Our target is a calcium-binding protein from an unclassified Limnothrix, and the sequence we have may be just one domain of it. The site is a surface of strands and adjoining loops, with aromatic and aliphatic side chains set among polar and charged ones. Against it sits a 63-residue minibinder, making contact through its second and third helices. Nothing here has been tested at the bench: the structures and all effects on binding are computed.

Here is the target: MTLNINRTTVSTPKGDTLTGAGNATINGNEGNDLLLSRGVGRNTLRGGKGNDTLFGFANDQLFGDQGDDILYAGSSSRLTGGEGRDRFVVTNGSLPAGINTITDFTPDVDLIVFKGVVGRYSGLQISARGSGSVIRFDGLDVVTINNVAPARLGRENFVFE

And here is the starting binder, our first lead: DKEFEETIKKMKKYNGDKDEIVSQVIDVFEELYEEGKKTGNKLLKKETLNAAKFFYEDIVLKQ

Here is the predicted structure of the unmutated complex.
Amino acid sequence: MTLNINRTTVSTPKGDTLTGAGNATINGNEGNDLLLSRGVGRNTLRGGKGNDTLFGFANDQLFGDQGDDILYAGSSSRLTGGEGRDRFVVTNGSLPAGINTITDFTPDVDLIVFKGVVGRYSGLQISARGSGSVIRFDGLDVVTINNVAPARLGRENFVFE
Amino acid sequence: DKEFEETIKKMKKYNGDKDEIVSQVIDVFEELYEEGKKTGNKLLKKETLNAAKFFYEDIVLKQ
Repeated sequence: MTLNINRTTVSTPKGDTLTGAGNATINGNEGNDLLLSRGVGRNTLRGGKGNDTLFGFANDQLFGDQGDDILYAGSSSRLTGGEGRDRFVVTNGSLPAGINTITDFTPDVDLIVFKGVVGRYSGLQISARGSGSVIRFDGLDVVTINNVAPARLGRENFVFE
Repeated sequence: DKEFEETIKKMKKYNGDKDEIVSQVIDVFEELYEEGKKTGNKLLKKETLNAAKFFYEDIVLKQ
């Protein structure tokens, strides 16, 4: 198999729905899926069961649901990992244009990933924001983490790759 | 625009006609990038480029 997708679907909204400013929902259902958002409107990606990879664009909502999921944030998006050990990719080659929100980070099992940028844990600034935290990197607020105070976040919760 | 075009060219060359799903995803990237160009949406162009690079590097080349 050229791609590891025999049990994985690639799900994208139709092009015409994006030009209509509609909000599409992409559902992977069962299986290990790759879900790609389109960058117009506010789309919802649901991984469903299985270990899914969700690639969001600006203003999207991403739900990993069940399984160990990887959620690639766009800009100004909301990410909910759901059950399992989830990875929240909050940078992907560059800083986001708008701060993202992780709604359900679980410090014992989930990871926050900085991908494609130069940095390390000691360069992060973690501050309180309401009952949660905001993560500042390279002079910009990158992500807010709902309901997880700074004291609950440490070196083990972050990956730079 | 040059980086995006190069990424697409590499994916098309590598995949050829082998995997229809890969071809469909490439078409989506082209559509999104062109929409970004037509509407002056720099964010859409940037996010589409990043997604295309991820897909090429982590899916097409590794699979």

Replacements are always in the binder, and each variant is built on the current lead and compared with it.

We begin with mutant p.Leu44Ser; predicted binding is greatly diminished. Leu44, in the third helix, rests against the target's Gly39 and Phe57. With serine there, no reliable bound arrangement emerges. A small polar side chain probably cannot cover that aromatic ring as leucine does, so we keep the starting design.

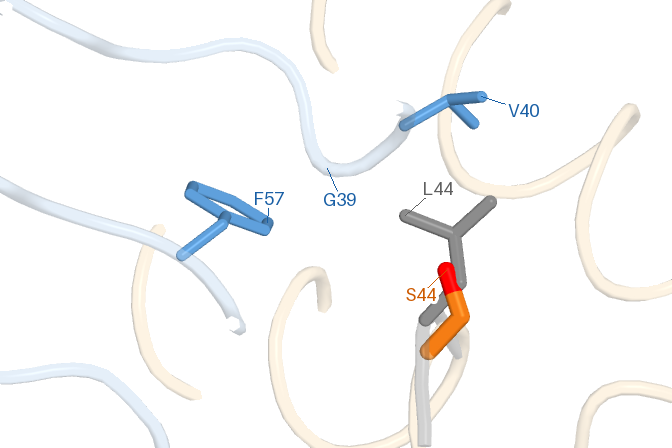
Here p.Leu44Ser is overlaid on the earlier pose near target Gly39, Val40 and Phe57, with the old side chain gray, the new one orange and target residues blue. In every panel, a dashed line is a polar contact in that particular model; the text follows the consensus of the predictions, so the two can differ.

The modeled complex suggests that p.Val25Ala with p.Val28Leu tightens binding. Both are in the second helix. Val25 lay against target Val10, whereas alanine only grazes target Ile5 and Leu36. Val28 hardly reached target Arg38, while the longer leucine settles onto Leu36. Meanwhile, the binder's Phe55 takes over from its Phe54 in contacting the target's own Phe55. Better nonpolar coverage of Leu36 is a plausible explanation, though this pair alone cannot apportion the credit. Both replacements enter the current lead.

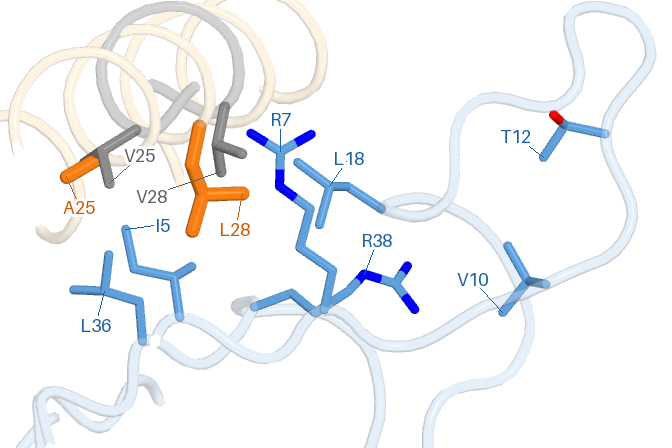
Replacements p.Val25Ala and p.Val28Leu are shown with target residues including Ile5, Val10, Leu36 and Arg38.

Introducing p.Asp58Asn is predicted to lower binding sharply. Asp58, in the third helix, hydrogen bonds to target Tyr72 and forms a salt bridge with target Lys115, although the like-charged target Glu161 is close by. Asparagine keeps the size and removes the charge, and the binder no longer docks convincingly. The attraction to lysine seems to matter more than any repulsion from glutamate. The lead stays.

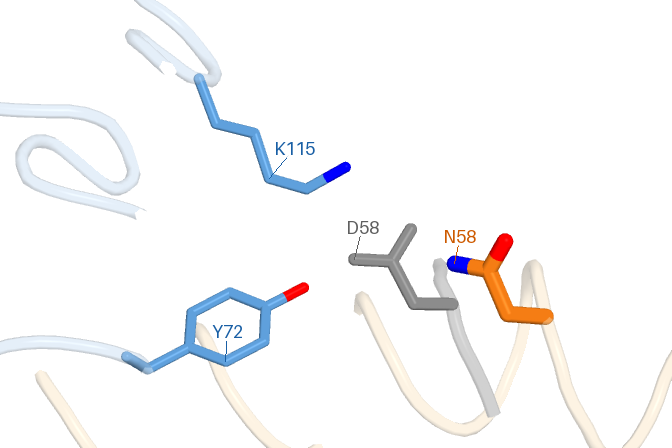
Replacement p.Asp58Asn is shown with target Tyr72 and Lys115.

Introduce p.Glu31Leu together with p.Asp58Asn and what you get is a steep decline in predicted binding. Glu31, in the second helix, only brushes target Leu18 in the current lead, and Asp58 again gives up its charge. No dependable pose results. Since the asparagine does this by itself, we learn only that leucine at 31 fails to rescue it. Neither is kept.

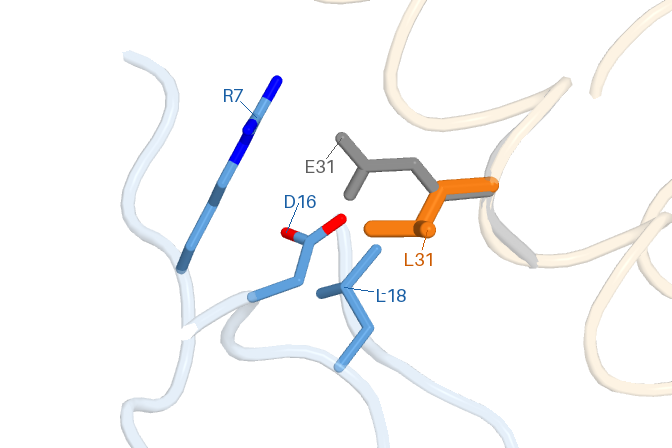
Replacement p.Glu31Leu is overlaid on the earlier pose beside target Arg7, Asp16 and Leu18.

In comparison to the current lead, the binder carrying p.Phe55Leu shows essentially no change in predicted affinity. The binder's Phe55, in the third helix, lies on target Leu34 and Phe55; leucine just skims Leu34. But the neighboring binder Phe54 picks up both partners, which may compensate. Other contacts shuffle too: binder Leu43 gains target Ala97, while Leu28, Lys46 and Asn50 each give up an interaction. With no clear advantage, we retain phenylalanine.

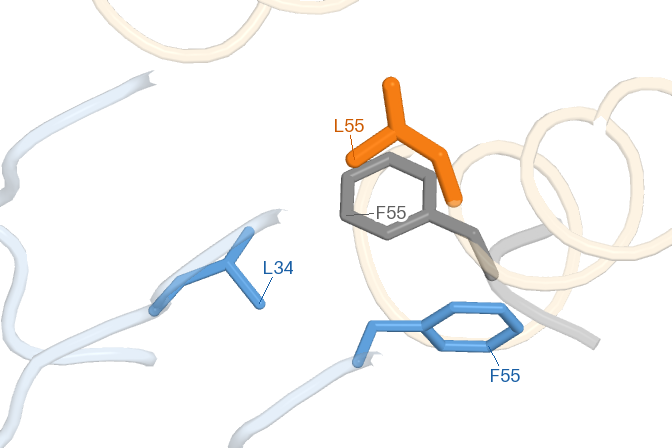
Replacement p.Phe55Leu is shown with target Leu34 and Phe55.

For the variant combining p.Leu43Arg and p.Thr48Tyr, the modeled interface binds worse. Both are in the third helix. Position 43 trades target Ala58 for Ala97. Thr48 scarcely met target Phe57, whereas tyrosine lies against Phe57 and Arg38 and hydrogen bonds to the Arg38 backbone. However, binder Leu32 and Leu44 both come off Phe57, and binder Glu47 loses its bond to the backbone of target Ser75. The large ring may be displacing useful neighbors, though the arginine could also contribute. We leave both behind.

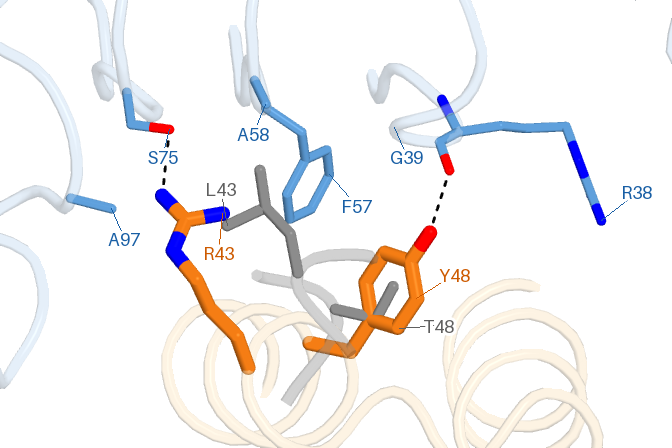
Replacements p.Leu43Arg and p.Thr48Tyr are shown with target residues including Arg38, Phe57, Ala58 and Ala97.

Next comes mutant p.Leu32Gln plus p.Glu47Leu; computed binding is severely diminished. Leu32, in the second helix, sits against target Leu18, Arg38 and Phe57. Glu47, in the third, nestles against target Phe57, Ala58 and Gly74, hydrogen bonding to the backbones of Ala58 and Ser75 and to the Ser75 side chain. The pair makes a greasy contact polar and removes a hydrogen-bonding group, and no credible complex remains. Either could be responsible, and the lead is unchanged.

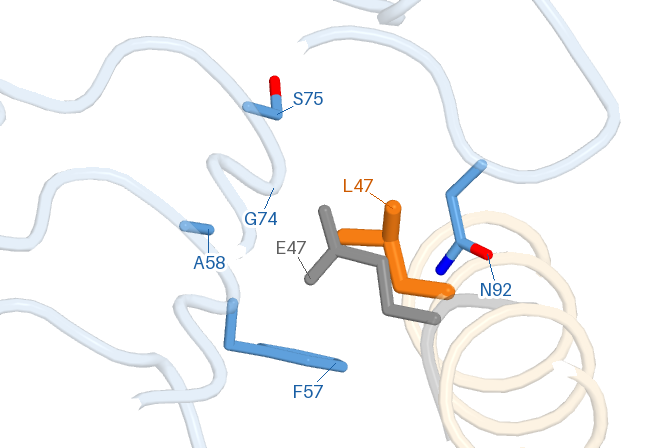
Replacement p.Glu47Leu is shown with target Phe57, Ala58, Gly74, Ser75 and Asn92.

The modeled complex suggests that p.Phe54Ser tightens binding substantially. Phe54, in the third helix, was pressed against target Tyr72, Asn92, Gly93 and Lys115. Serine stays in touch with Tyr72 and Lys115 and adds a hydrogen bond to Asn92. Binder Asn50 now reaches Gly93, although binder Lys46 loses its bond to target Ser94. This rather polar corner apparently suits a small hydroxyl better than a bulky ring. Ser54 joins the current lead.

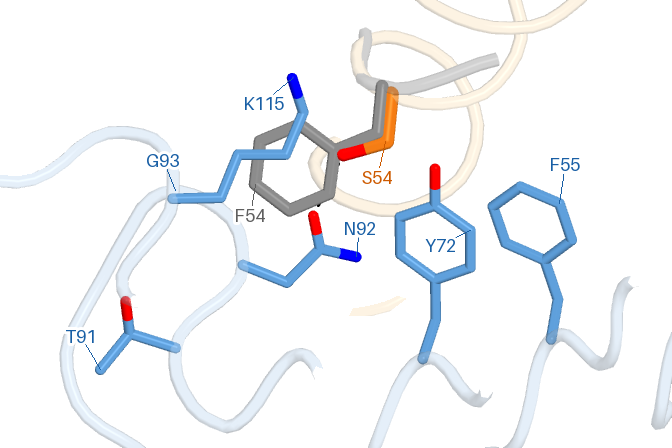
Replacement p.Phe54Ser is shown with target residues including Tyr72, Asn92, Gly93 and Lys115.

Introducing p.Glu47Tyr is expected to lower binding drastically. The glutamate's hydrogen bonds to target Ala58 and Ser75 disappear. Tyrosine instead bonds to the backbones of target Ser37 and Phe55 and leans on Gly56 and Phe57, and the whole binder shifts. New contacts form, including a salt bridge from binder Glu35 to target Arg38, but binder Leu28 and Glu31 let go of Arg38 and Leu32 leaves Phe57. Glutamate's fit to the target loop probably holds the binder in register, and we keep it.

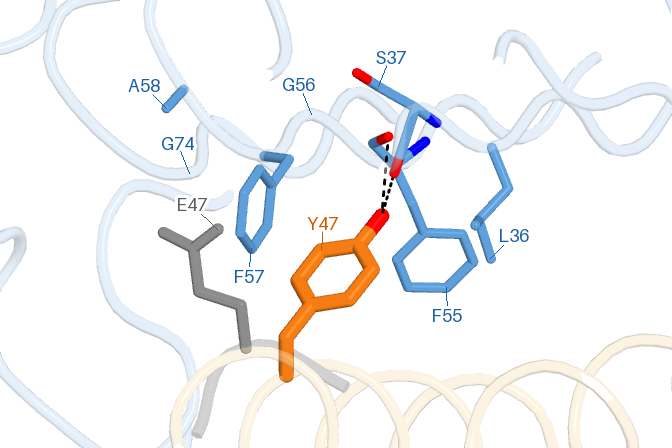
Replacement p.Glu47Tyr is shown with target residues including Ser37, Phe55, Gly56, Phe57 and Ala58.

Introduce p.Leu44Gly and what you get is a large decline in modeled binding. Where leucine covered target Gly39 and Phe57, glycine makes only a glancing contact with Phe57. Binder Ile21 gains target Leu3, evidently without making up the difference. Glycine may also weaken the helix, but taken with the serine result, the simplest reading is that position 44 needs nonpolar bulk. Leucine stays.

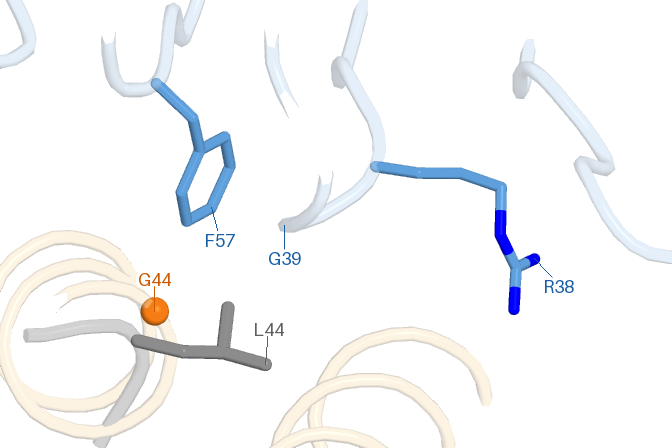
Replacement p.Leu44Gly is shown with target Arg38, Gly39 and Phe57.

In comparison to the current lead, the binder carrying p.Leu32Arg and p.Ala51Leu shows a major loss of predicted affinity. Leu32 contacts target Arg38 and Phe57, and Ala51, in the third helix, also tucks against Phe57. The variant has no well-defined pose. Arginine would bring positive charge up to Arg38, and leucine could crowd the space that alanine fills, but we cannot separate those possibilities. Both are dropped.

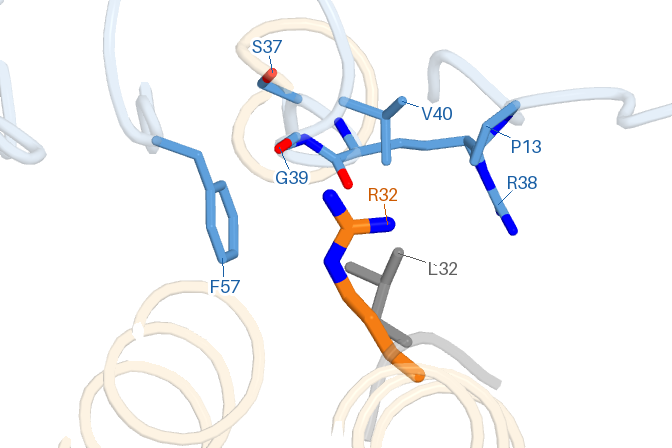
Replacement p.Leu32Arg is overlaid on the earlier pose near target residues including Arg38, Gly39 and Phe57.

For the variant with p.Leu32Gln and p.Thr48Trp, the interface is predicted to bind much worse. Glutamine exchanges leucine's packing on target Arg38 and Phe57 for a hydrogen bond to the backbone of target Gly39. Tryptophan lies on Phe57, which threonine hardly reached. The binder moves, and its Glu47 comes away from target Ala58 and Gly74. As with tyrosine at 48, a big ring gains contact while established interactions suffer, although here glutamine may share the blame. The lead stands.

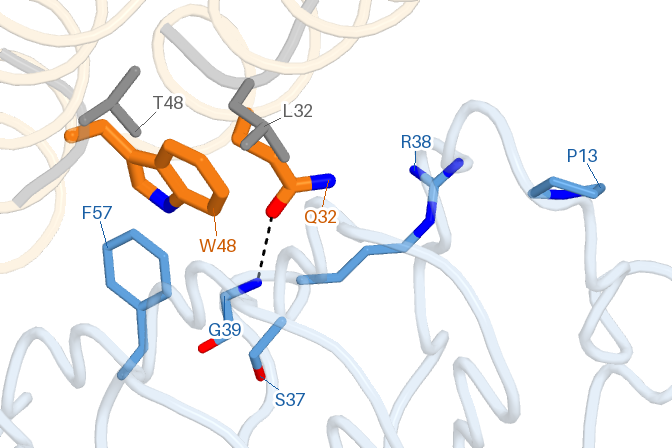
Replacements p.Leu32Gln and p.Thr48Trp are shown with target residues including Arg38, Gly39 and Phe57.

Now take mutant p.Phe29Ile plus p.Leu32Ile; predicted binding is enhanced. In the second helix, Phe29 had only a faint contact with target Leu36, and isoleucine packs against it properly. Ile32 keeps leucine's partners, target Arg38 and Phe57. Binder Leu28 loses its contact with Arg38 and Glu31 loses its salt bridge there, so neither appears essential. Compact, branched side chains may fit this surface more snugly, though neither replacement is tested alone. Both go into the current lead.

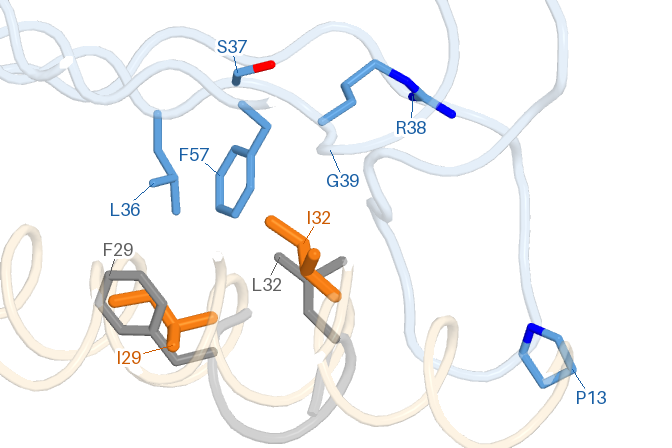
Replacements p.Phe29Ile and p.Leu32Ile are shown with target residues including Leu36, Arg38 and Phe57.

The modeled complex suggests that p.Lys46Glu with p.Asp58Glu loosens binding a great deal. Lys46, in the third helix, was only just in reach of target Ser94, and glutamate hydrogen bonds to it. Glu58 preserves the salt bridge with target Lys115 and remains near Glu161, but lacks aspartate's bond to Tyr72. Binder Asn50 gains a backbone hydrogen bond with target Asn92, while Ile21 loses target Ile5. Length may matter at 58 as well as charge, though the charge reversal at 46 clouds that inference. We take neither.

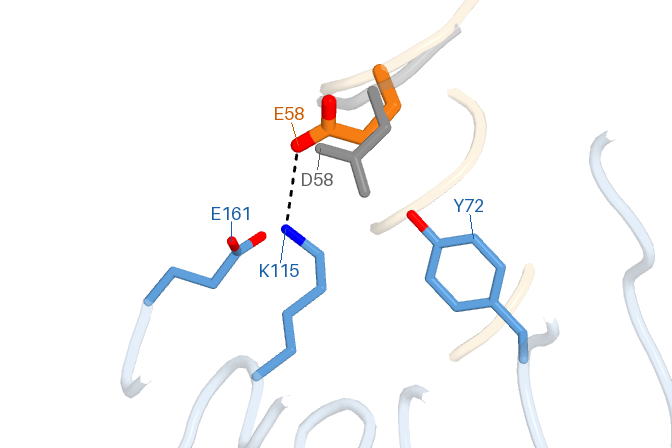
Replacement p.Asp58Glu is shown with target Tyr72, Lys115 and Glu161.

Introducing p.Glu31Leu on its own is predicted to lower binding severely. In the current lead, Glu31 has no persistent contact with the target, yet with leucine there we get no trustworthy pose. The contacts do not explain this. An effect on the binder's own helix or its overall charge is conceivable, but that is speculation. Glutamate remains.

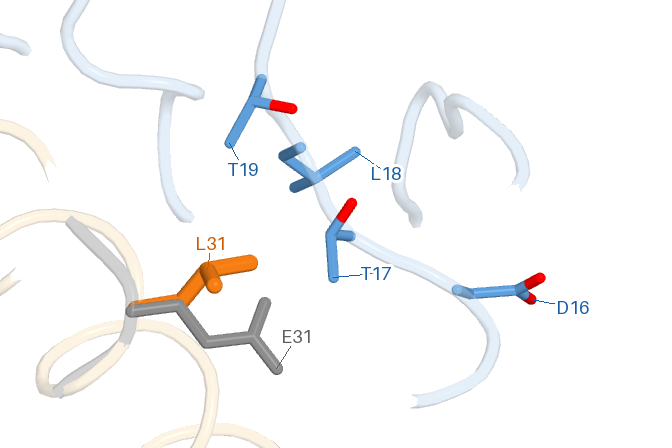
Replacement p.Glu31Leu is overlaid on the earlier pose near target Asp16, Thr17, Leu18 and Thr19.

Introduce p.Ala25Val and what you get is no appreciable shift in predicted binding. Alanine lightly touches target Ile5, Leu34 and Leu36; the restored valine packs against Leu34, while binder Ile21 loses Ile5. Either small nonpolar residue seems acceptable. That hints that Leu28 drove the earlier paired gain, although the surrounding sequence has since changed. We stay with alanine.

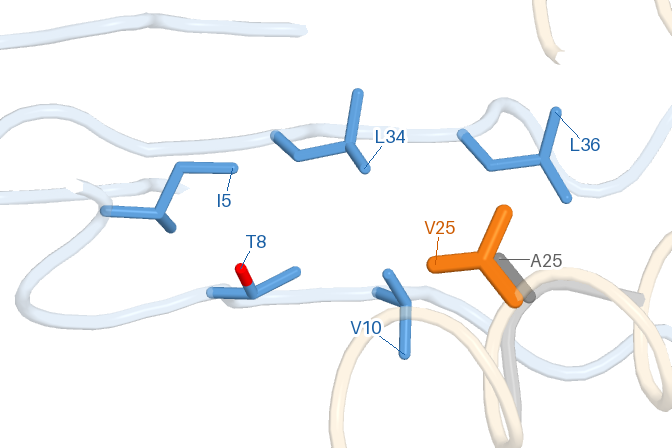
Replacement p.Ala25Val is shown with target residues including Ile5, Val10, Leu34 and Leu36.

In comparison to the current lead, the binder carrying p.Val22His and p.Glu31Ala shows a heavy loss of computed affinity. Val22, in the second helix, only grazes target Leu3 and Ile5, and Glu31 has no lasting partner on the target. Even so, the variant finds no convincing placement. Such sparse contacts offer little explanation. The result fits a need for glutamate at 31, but histidine could be harmful too, and neither is adopted.

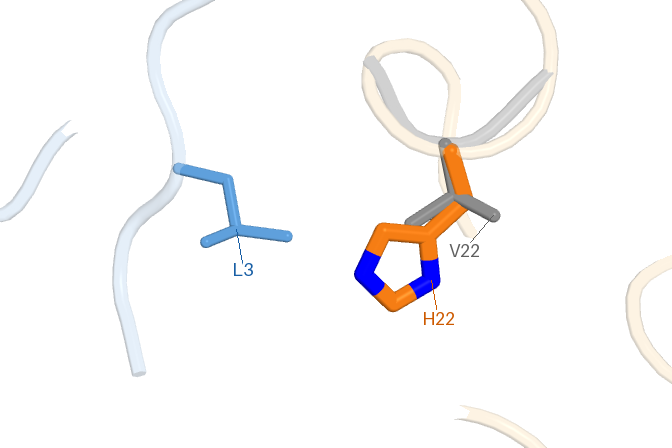
Replacement p.Val22His is overlaid on the earlier pose beside target Leu3.

The best design overall therefore carries p.Val25Ala, p.Val28Leu, p.Phe29Ile, p.Leu32Ile and p.Phe54Ser. It is predicted to bind far better than the starting binder, with a confidently modeled interface.

Its sequence is: DKEFEETIKKMKKYNGDKDEIVSQAIDLIEEIYEEGKKTGNKLLKKETLNAAKSFYEDIVLKQ

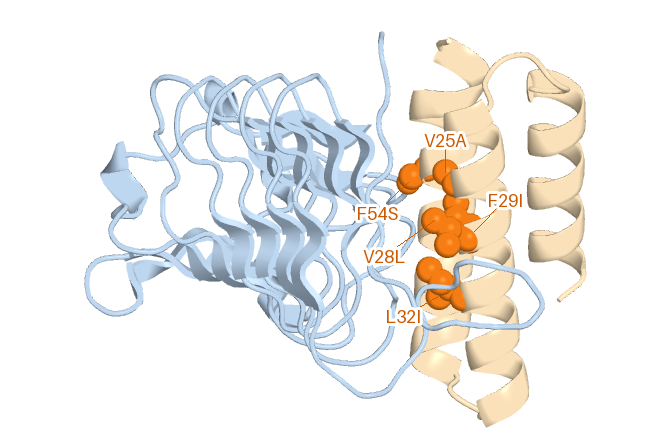
The whole final complex is shown with the target pale blue, the binder pale orange and the side chains that differ from the start as orange spheres.

So what does this target want? The predictions favor aliphatic packing across its nonpolar surface: binder Leu28 and Ile29 on target Leu36, and binder Ile32, Leu44 and Ala51 around target Phe57. Binder Ile21 adds contact with target Leu3, Asn4 and Ile5, and binder Phe55 and Ile59 meet target Phe55. There is some latitude, with alanine or valine at 25 and phenylalanine or leucine at 55.

At the polar positions, they favor Glu47 to bond with the target's Ala58 and Ser75, a small Ser54 alongside Asn50 to engage target Asn92, and Asp58 to meet both target Tyr72 and Lys115, with binder Glu57 also pairing with that lysine. They favor keeping Glu31, for reasons the interface does not reveal.

They disfavor shrinking Leu44 to serine or glycine, putting tyrosine at 47, neutralizing Asp58, and a bulky ring at 54. With less certainty, because these came in pairs, they also argue against polar or charged residues at 32, large aromatics at 48, leucine at 51 and glutamate at 58. Above all, they favor new contacts that leave the packing around target Phe57 and the hydrogen bonds of binder Glu47 in place.